The target is the copper amine oxidase-like N-terminal domain-containing protein from Paenibacillus.

Target sequence: MKKYSMIAAVAIACLTAFSFAPTGGREYVPVEKTPDLETGYIANVQKQNNQFMLSFDSIEWYEGDQAAAKFTQREGDSGLDAPPDGYYIINDDETLQALPIEDDAEVLMQIYNRTGNIAEADIVWDEHISVEKFIGLINTEDDLDIKSFPYHLTVKDGKIVRIVQQYIP

Starting minibinder sequence: MSEEKTFRVIVQGEPIVEVSEEDLVEYIRDVLKKKKGKVPIIIKDGKFILYINPLGKLKIIDEEDYEEHKELYEKIEKLLKELKR

Predicted starting complex, target first:
């Protein structure tokens, strides 16, 4: 299976750029861009017609050389050659879209208030949680607002099958 | 005409505006309430650049600029702390 080796190579390049950020000794793995990937800010998750509907503001997310290229194209008057944090977000259209979440969708989180005590919140890269737990976290008011982070959503047959929180340092 | 010092404020989805130093902190507050946590805010005066990232964190780009404008940086950091949840 060559897919493992190629993904590892791409991940290593992006990980070195990001691993000098707030990592706890674990390795950051960027989400692979595919035609079925939607990235956005989650506005809410609501139950409609026996399905959980995730509403989001679709954005463009760039890292590394692509972030620098997009930043220079869009922010040419800034006096900067690249975004200071190594990523760049384009959010030209804030219209919300809504998609149902597959019951057994894969959810990967990077940071949230795991213990109920915000002082204990640490990054744990790609922690698997259930869809039910994810919905509970999104709908709970917390001092650490996880909706402030972008999410990468993999969509198959009109349903969200994978949700990955994008950590921003 | 005017010799008033102004800053160019660059935010996606908003017109680029020139804002006086006197009004800058309140303008940033208004933008952060409107755009909260979505896109960066770039504030520029010639070579001097302030960068507020999509989480509302102020980033130091140049240490000499930071030292030369430390009072302004501190005012903006205070604002950002007030606006954090």
């Amino acid at each position: 299976m060559k897919k493992y080796s190629m993904i590892a190579a791409v991940a290593i390049a992006c990980l070195t750029a990001f691993s000098f950020a707030p990592t706890g000794g674990r390795e950051y793995v960027p989400v692979e861009k595919t035609p079925d990937l939607e990235t956005g800010y989650i506005a809410n998750v609501q139950k409609q017609n026996n399905q959980f509907m995730l509403s989001f503001d679709s954005i463009e997310w760039y890292e590394g050389d692509q972030a620098a290229a997009k930043f220079t194209q869009r922010e040419g008057d800034s006096g900067l050659d690249a975004p200071p944090d190594g990523y760049y977000i384009i959010n030209d259209d804030e219209t919300l879209q809504a998609l149902p979440i597959e019951d057994d969708a894969e959810v990967l989180m990077q940071i949230y208030n795991r213990t109920g005590n915000i002082a204990e919140a640490d990054i744990v890269w790609d922690e698997h949680i259930s869809v039910e737990k994810f919905i509970g976290l999104i709908n709970t008011e917390d001092d650490l607002d996880i909706k402030s982070f972008p999410y990468h959503l993999t969509v198959k047959d009109g349903k969200i099958v994978r949700i990955v929180q994008q950590y921003i340092p | 005409m005017s010799e008033e010092k102004t800053f160019r404020v660059i935010v996606q989805g908003e017109p680029i505006v020139e804002v006086s130093e006197e009004d800058l902190v309140e303008y940033i507050r208004d933008v952060l309430k409107k755009k909260k946590g979505k896109v960066p805010i770039i504030i520029k005066d010639g070579k001097f650049i302030l960068y507020i990232n999509p989480l509302g964190k102020l980033k130091i780009i140049d240490e000499e600029d930071y030292e030369e404008h430390k009072e302004l940086y501190e005012k903006i950091e205070k604002l950002l702390k007030e606006l954090k949840r």

All structures and effects on binding described here are computed predictions, not measurements.

Round 1 tries Y51F+N53K. In the binder's fourth strand, Tyr51 rests on target Pro84, while Asn53 hydrogen-bonds to target Asp85 and the backbone of Pro169. Incorporating the pair is predicted to reduce affinity greatly, so the starting sequence remains the working design. No reliable pose emerges. Losing a hydroxyl or a short polar amide could each matter, but their effects cannot be separated.

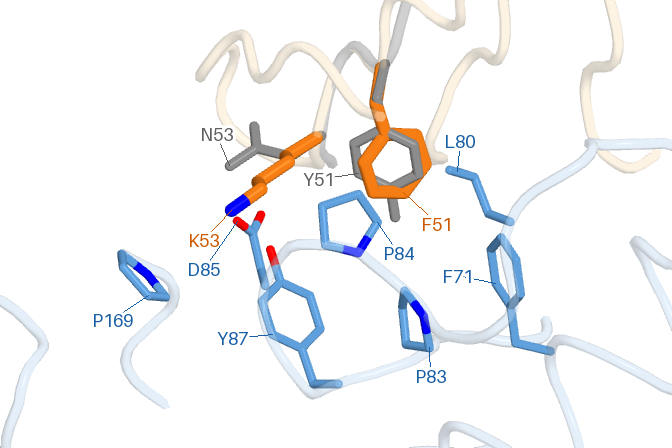
Y51F+N53K overlaid on the earlier pose near target Pro84, Asp85 and Pro169, with old side chains gray, new ones orange and target residues blue. The close-ups each come from a single predicted structure, whose polar contacts are dashed; a bond that most other predictions lack is treated as absent in the text.

Round 2 makes I61M in a binder loop, where Ile61 touches target Leu80 and Pro84. Predicted binding is about unchanged, and Ile61 stays. Methionine keeps only the Pro84 contact, while binder Pro40 gains target Tyr88 and binder Lys57 loses target Pro169. These exchanges may roughly cancel.

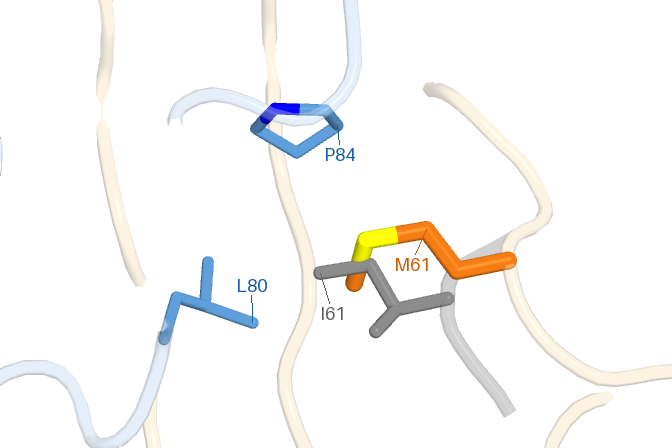
I61M beside target Leu80 and Pro84.

Round 3 combines Y51R+I61Y, replacing two binder residues that lie against target Pro84. All told, this variant is predicted to bind more weakly, and it is dropped. Its placement is uncertain, though a charge and a bulkier ring may be a poor match for this nonpolar patch.

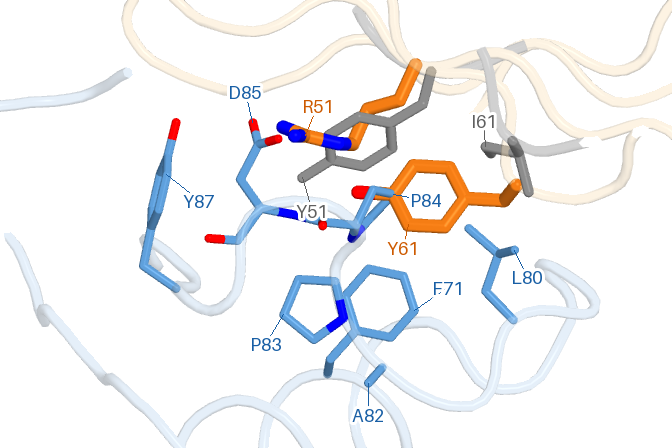
Y51R+I61Y overlaid on the earlier pose near target Leu80, Pro84 and Asp85.

Round 4 tests Q12F+K59R. Binder loop residue Gln12 hydrogen-bonds to target Tyr88 and the backbones of Ile89 and Asn91, and Lys59, in the fifth strand, forms a salt bridge with target Asp85. The binder bearing both substitutions is expected to stick better and becomes the working design. The pose shifts: Phe12 nestles against target Phe71, Pro83 and Tyr88, Arg59 keeps the salt bridge, and binder Ile10 and Gly13 reach target Glu75. A ring plausibly suits these aromatic neighbors, although the two substitutions share the credit.

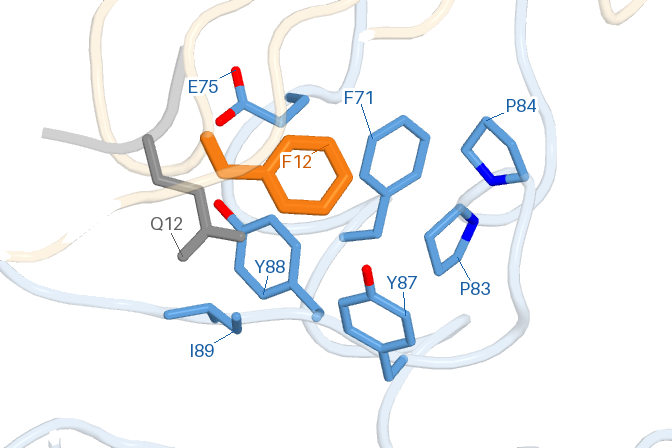
Q12F near target Phe71, Pro83 and Tyr88, with the old binder overlaid on the new pose.

Round 5 introduces G37R in a binder loop, where the glycine backbone hydrogen-bonds to target Asn91. According to the prediction, this makes the binder worse at holding the target, so Gly37 stays. Arginine only grazes target Asn91 and Glu94, and the hydrogen bond disappears. The loop may need glycine's flexibility to make that bond in this pose.

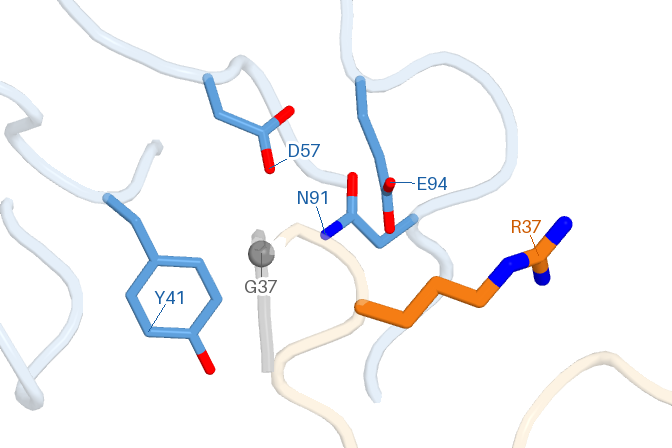
G37R near target Tyr41, Asn91 and Glu94.

Round 6 tries G37R+K57R, again replacing the glycine that bonds to target Asn91, along with a fifth-strand lysine that has no consistent partner. Incorporating both is predicted to cut affinity sharply, and neither is kept. Arg37 again makes only glancing contacts, and Arg57 just brushes target Tyr167. K57R seems to deepen the loss seen with G37R alone, for reasons the contacts do not reveal.

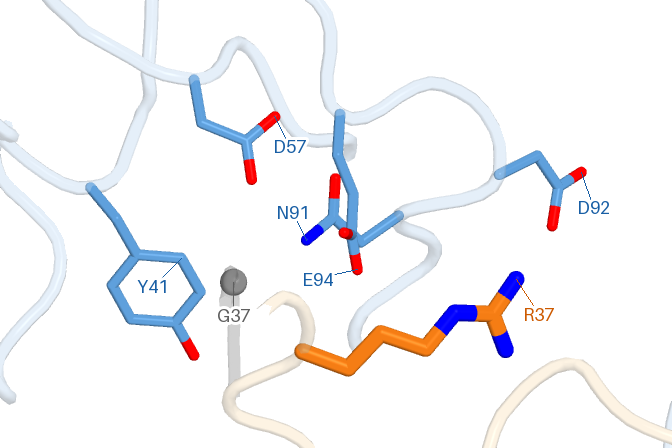
G37R near target Asn91, Asp92 and Glu94.

Round 7 makes F12Y, adding a hydroxyl to the binder ring that sits against target Phe71, Pro83 and Tyr88. Relative to the working design, predicted binding improves, and Tyr12 is carried forward. It retains Phe71 and Tyr88 and trades Pro83 for Glu75, although binder Gly13 and Gly37 each lose a backbone hydrogen bond. Tyrosine may suit a site that is aromatic on one side and polar on the other, but no hydrogen bond from its hydroxyl is evident.

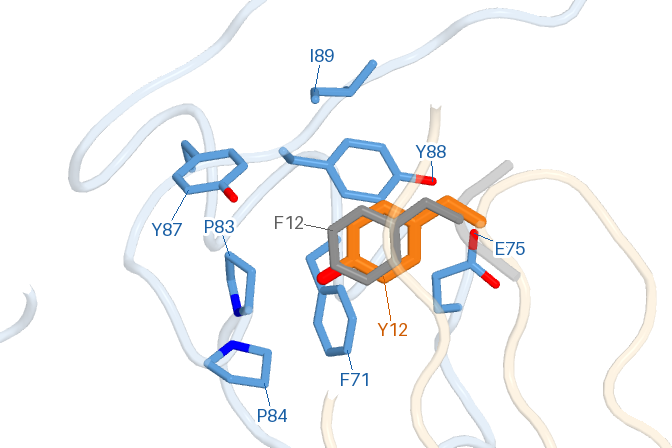
F12Y among target Phe71, Glu75, Pro83 and Tyr88.

Round 8 pairs I10K+F48A. Ile10, in the binder's first strand, touches target Glu75 and Ser78, while Phe48, in the fourth, has no stable target contact. All told, the variant is predicted to bind more strongly, and it becomes the working design. In a shifted pose, Lys10 forms salt bridges with target Glu75 and Asp77, Ala48 meets target Leu80, and binder Lys36 engages target Tyr41, Asn91 and Lys147. Charge pairing is a likely contributor, and removing the ring may let the strand settle closer, but neither substitution is tested alone.

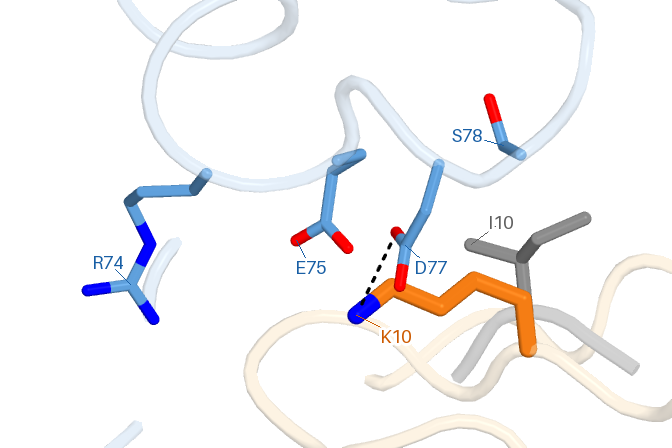
I10K beside target Glu75, Asp77 and Ser78.

Round 9 tests K10H+K34I. Binder Lys10 bridges target Glu75 and Asp77, whereas Lys34, in the first helix, scarcely reaches target Glu94. The binder bearing this pair is expected to stick far worse and is set aside. His10 hydrogen-bonds to Glu75 but forms neither salt bridge, and Ile34 remains peripheral. Histidine, being mostly neutral, is probably a poor stand-in for lysine, though K34I may also contribute.

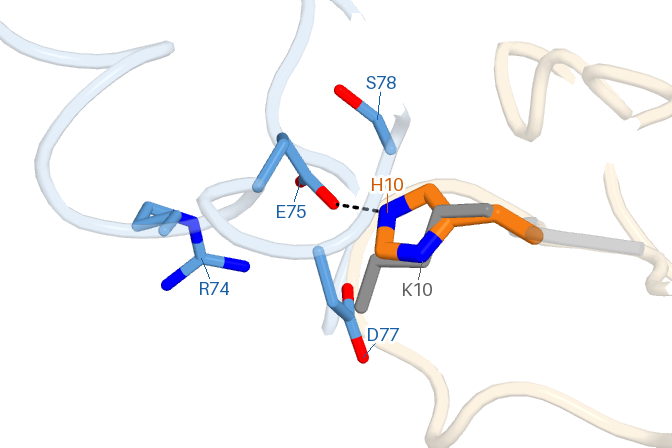
K10H beside target Glu75, Asp77 and Ser78.

Round 10 introduces I43E in the binder's third strand, where Ile43 lies against target Ser78. According to the prediction, the binder becomes much worse at holding the target, so Ile43 stays. The model finds no dependable pose. A negative charge near target Asp77 could be repelled, or glutamate could destabilize the binder's own sheet.

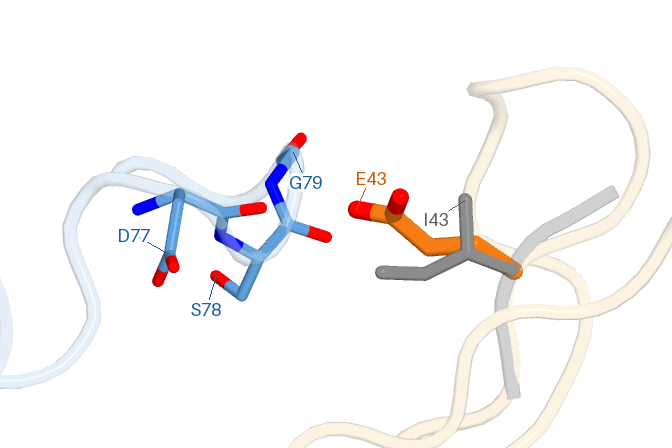
I43E overlaid on the earlier pose near target Asp77, Ser78 and Gly79.

Round 11 makes K36P. Binder loop residue Lys36 touches target Tyr41, bonds through its own backbone to Asn91, and hydrogen-bonds to the backbone of Lys147. Incorporating proline is predicted to leave affinity about the same, and Lys36 is retained. Pro36 preserves the Tyr41 and Asn91 contacts, while binder Lys38 gains a salt bridge with target Asp92. The lost Lys147 bond appears dispensable, or is offset by the new bridge.

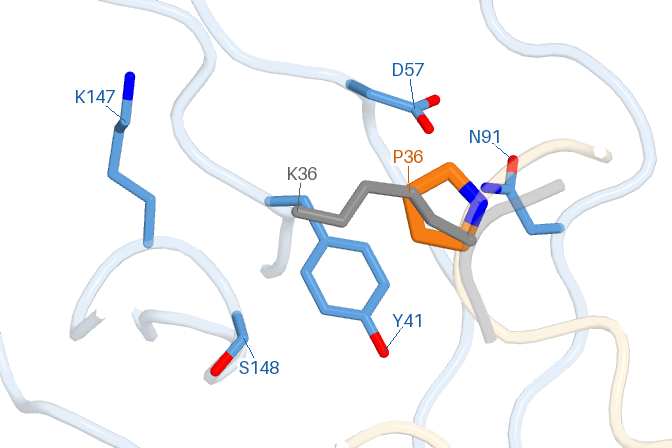
K36P near target Tyr41, Asn91 and Lys147.

Round 12 combines G13A+Y51N. The backbone of binder Gly13 hydrogen-bonds to target Glu75, and binder Tyr51 now lies against target Pro84 and Asp85, hydrogen-bonding to the latter. Predicted binding deteriorates markedly, and the working design stands. The binder adopts a different pose, in which Ala13 keeps its bond but Asn51 turns to target Pro169. Asparagine may be too short to replace the ring and its hydroxyl, although a cost from G13A cannot be excluded.

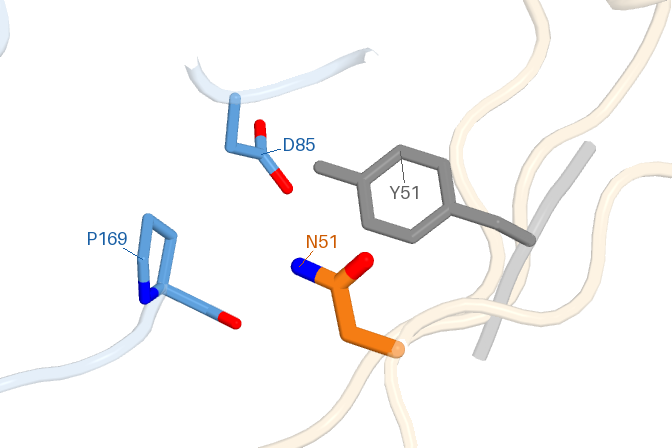
Y51N near target Asp85 and Pro169, with the old binder overlaid on the new pose.

Round 13 tries Y12I, replacing the binder ring that contacts target Phe71, Glu75 and Tyr88. All told, this variant is predicted to bind much more weakly, so Tyr12 stays. Isoleucine touches the same three residues, while binder Ile61 loses target Leu80 and binder Arg59 regains a salt bridge with target Asp85. Having the same partners is apparently not enough: a broad, flat ring probably fills this site better than a branched chain.

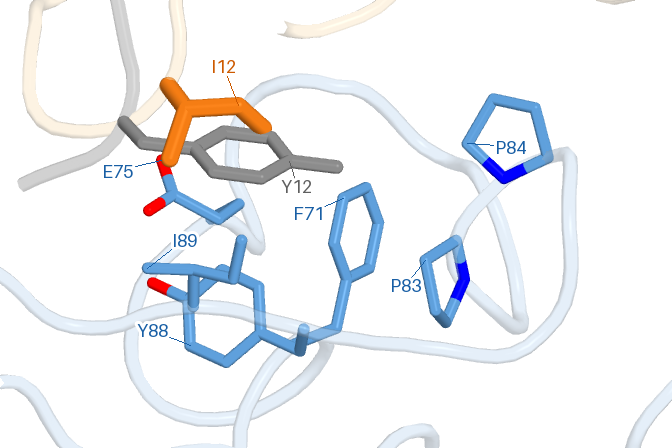
Y12I among target Phe71, Glu75 and Tyr88.

Round 14 tests V11H in the binder's first strand, where Val11 only skims target Glu75. The binder bearing histidine is expected to stick less well and is not kept. His11 is equally peripheral, and binder Pro54 loses contact with target Ile89. The contacts explain little, but valine's preference for strands may help position its neighbors.

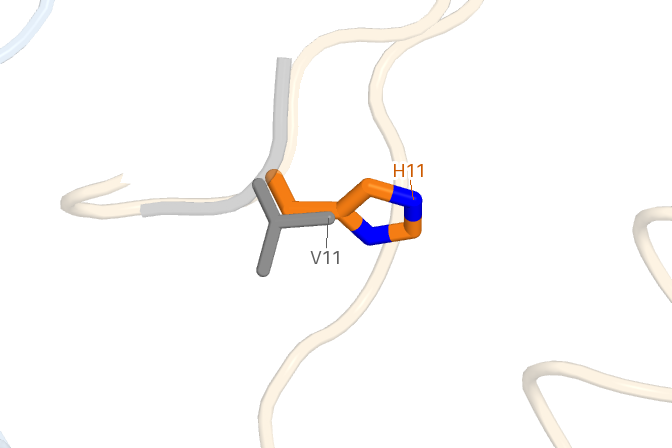
V11H, with no target residue close enough to be drawn.

Round 15 pairs K10L+P54M. Binder Lys10 holds the two salt bridges, and loop residue Pro54 rests on target Tyr87, Ile89 and Ile168. According to the prediction, the pair makes the binder far worse at holding the target, and it is discarded. Leu10 keeps its neighbors but cannot pair with their charges, and Met54 loses Ile168. The pose shifts, drawing binder Tyr12 away from target Phe71 and Glu75. Both the missing charge and the loss of proline's rigidity could be responsible.

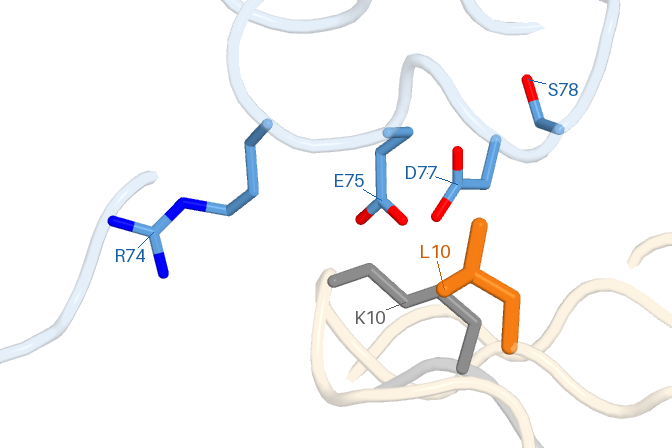
K10L beside target Glu75, Asp77 and Ser78.

The best design overall is the one from round 8, carrying I10K+Q12Y+F48A+K59R. It is predicted to bind far better than the start, with a confidently modelled interface.

Final sequence: MSEEKTFRVKVYGEPIVEVSEEDLVEYIRDVLKKKKGKVPIIIKDGKAILYINPLGKLRIIDEEDYEEHKELYEKIEKLLKELKR

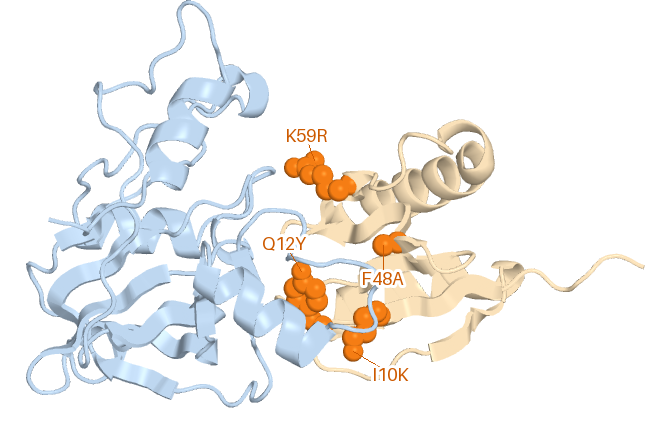
The final complex, with the target pale blue, the binder pale orange and side chains that differ from the start as orange spheres.

For this target, the predictions favor an aromatic ring at binder position 12, preferably tyrosine, against target Phe71, Glu75 and Tyr88. They also favor lysine at position 10, facing target Glu75 and Asp77, and tyrosine at 51, over target Pro84 and Asp85, though both lessons rest on paired substitutions. Nonpolar binder residues complete the modelled interface: Ile41, Ala48 and Ile61 around target Leu80, Ile43 on Ser78, Pro54 on Tyr87 and Ile89, and Leu55 on Phe149 and Ile168. Binder Asn53 and Arg59 supply hydrogen bonds to the backbone of target Pro169.

Binder position 36 tolerates proline, and position 61 tolerated methionine in the starting design. The predictions argue against isoleucine at 12, glutamate at 43, histidine at 11 and arginine at 37, and, less directly, against removing the charge at 10 or the tyrosine at 51.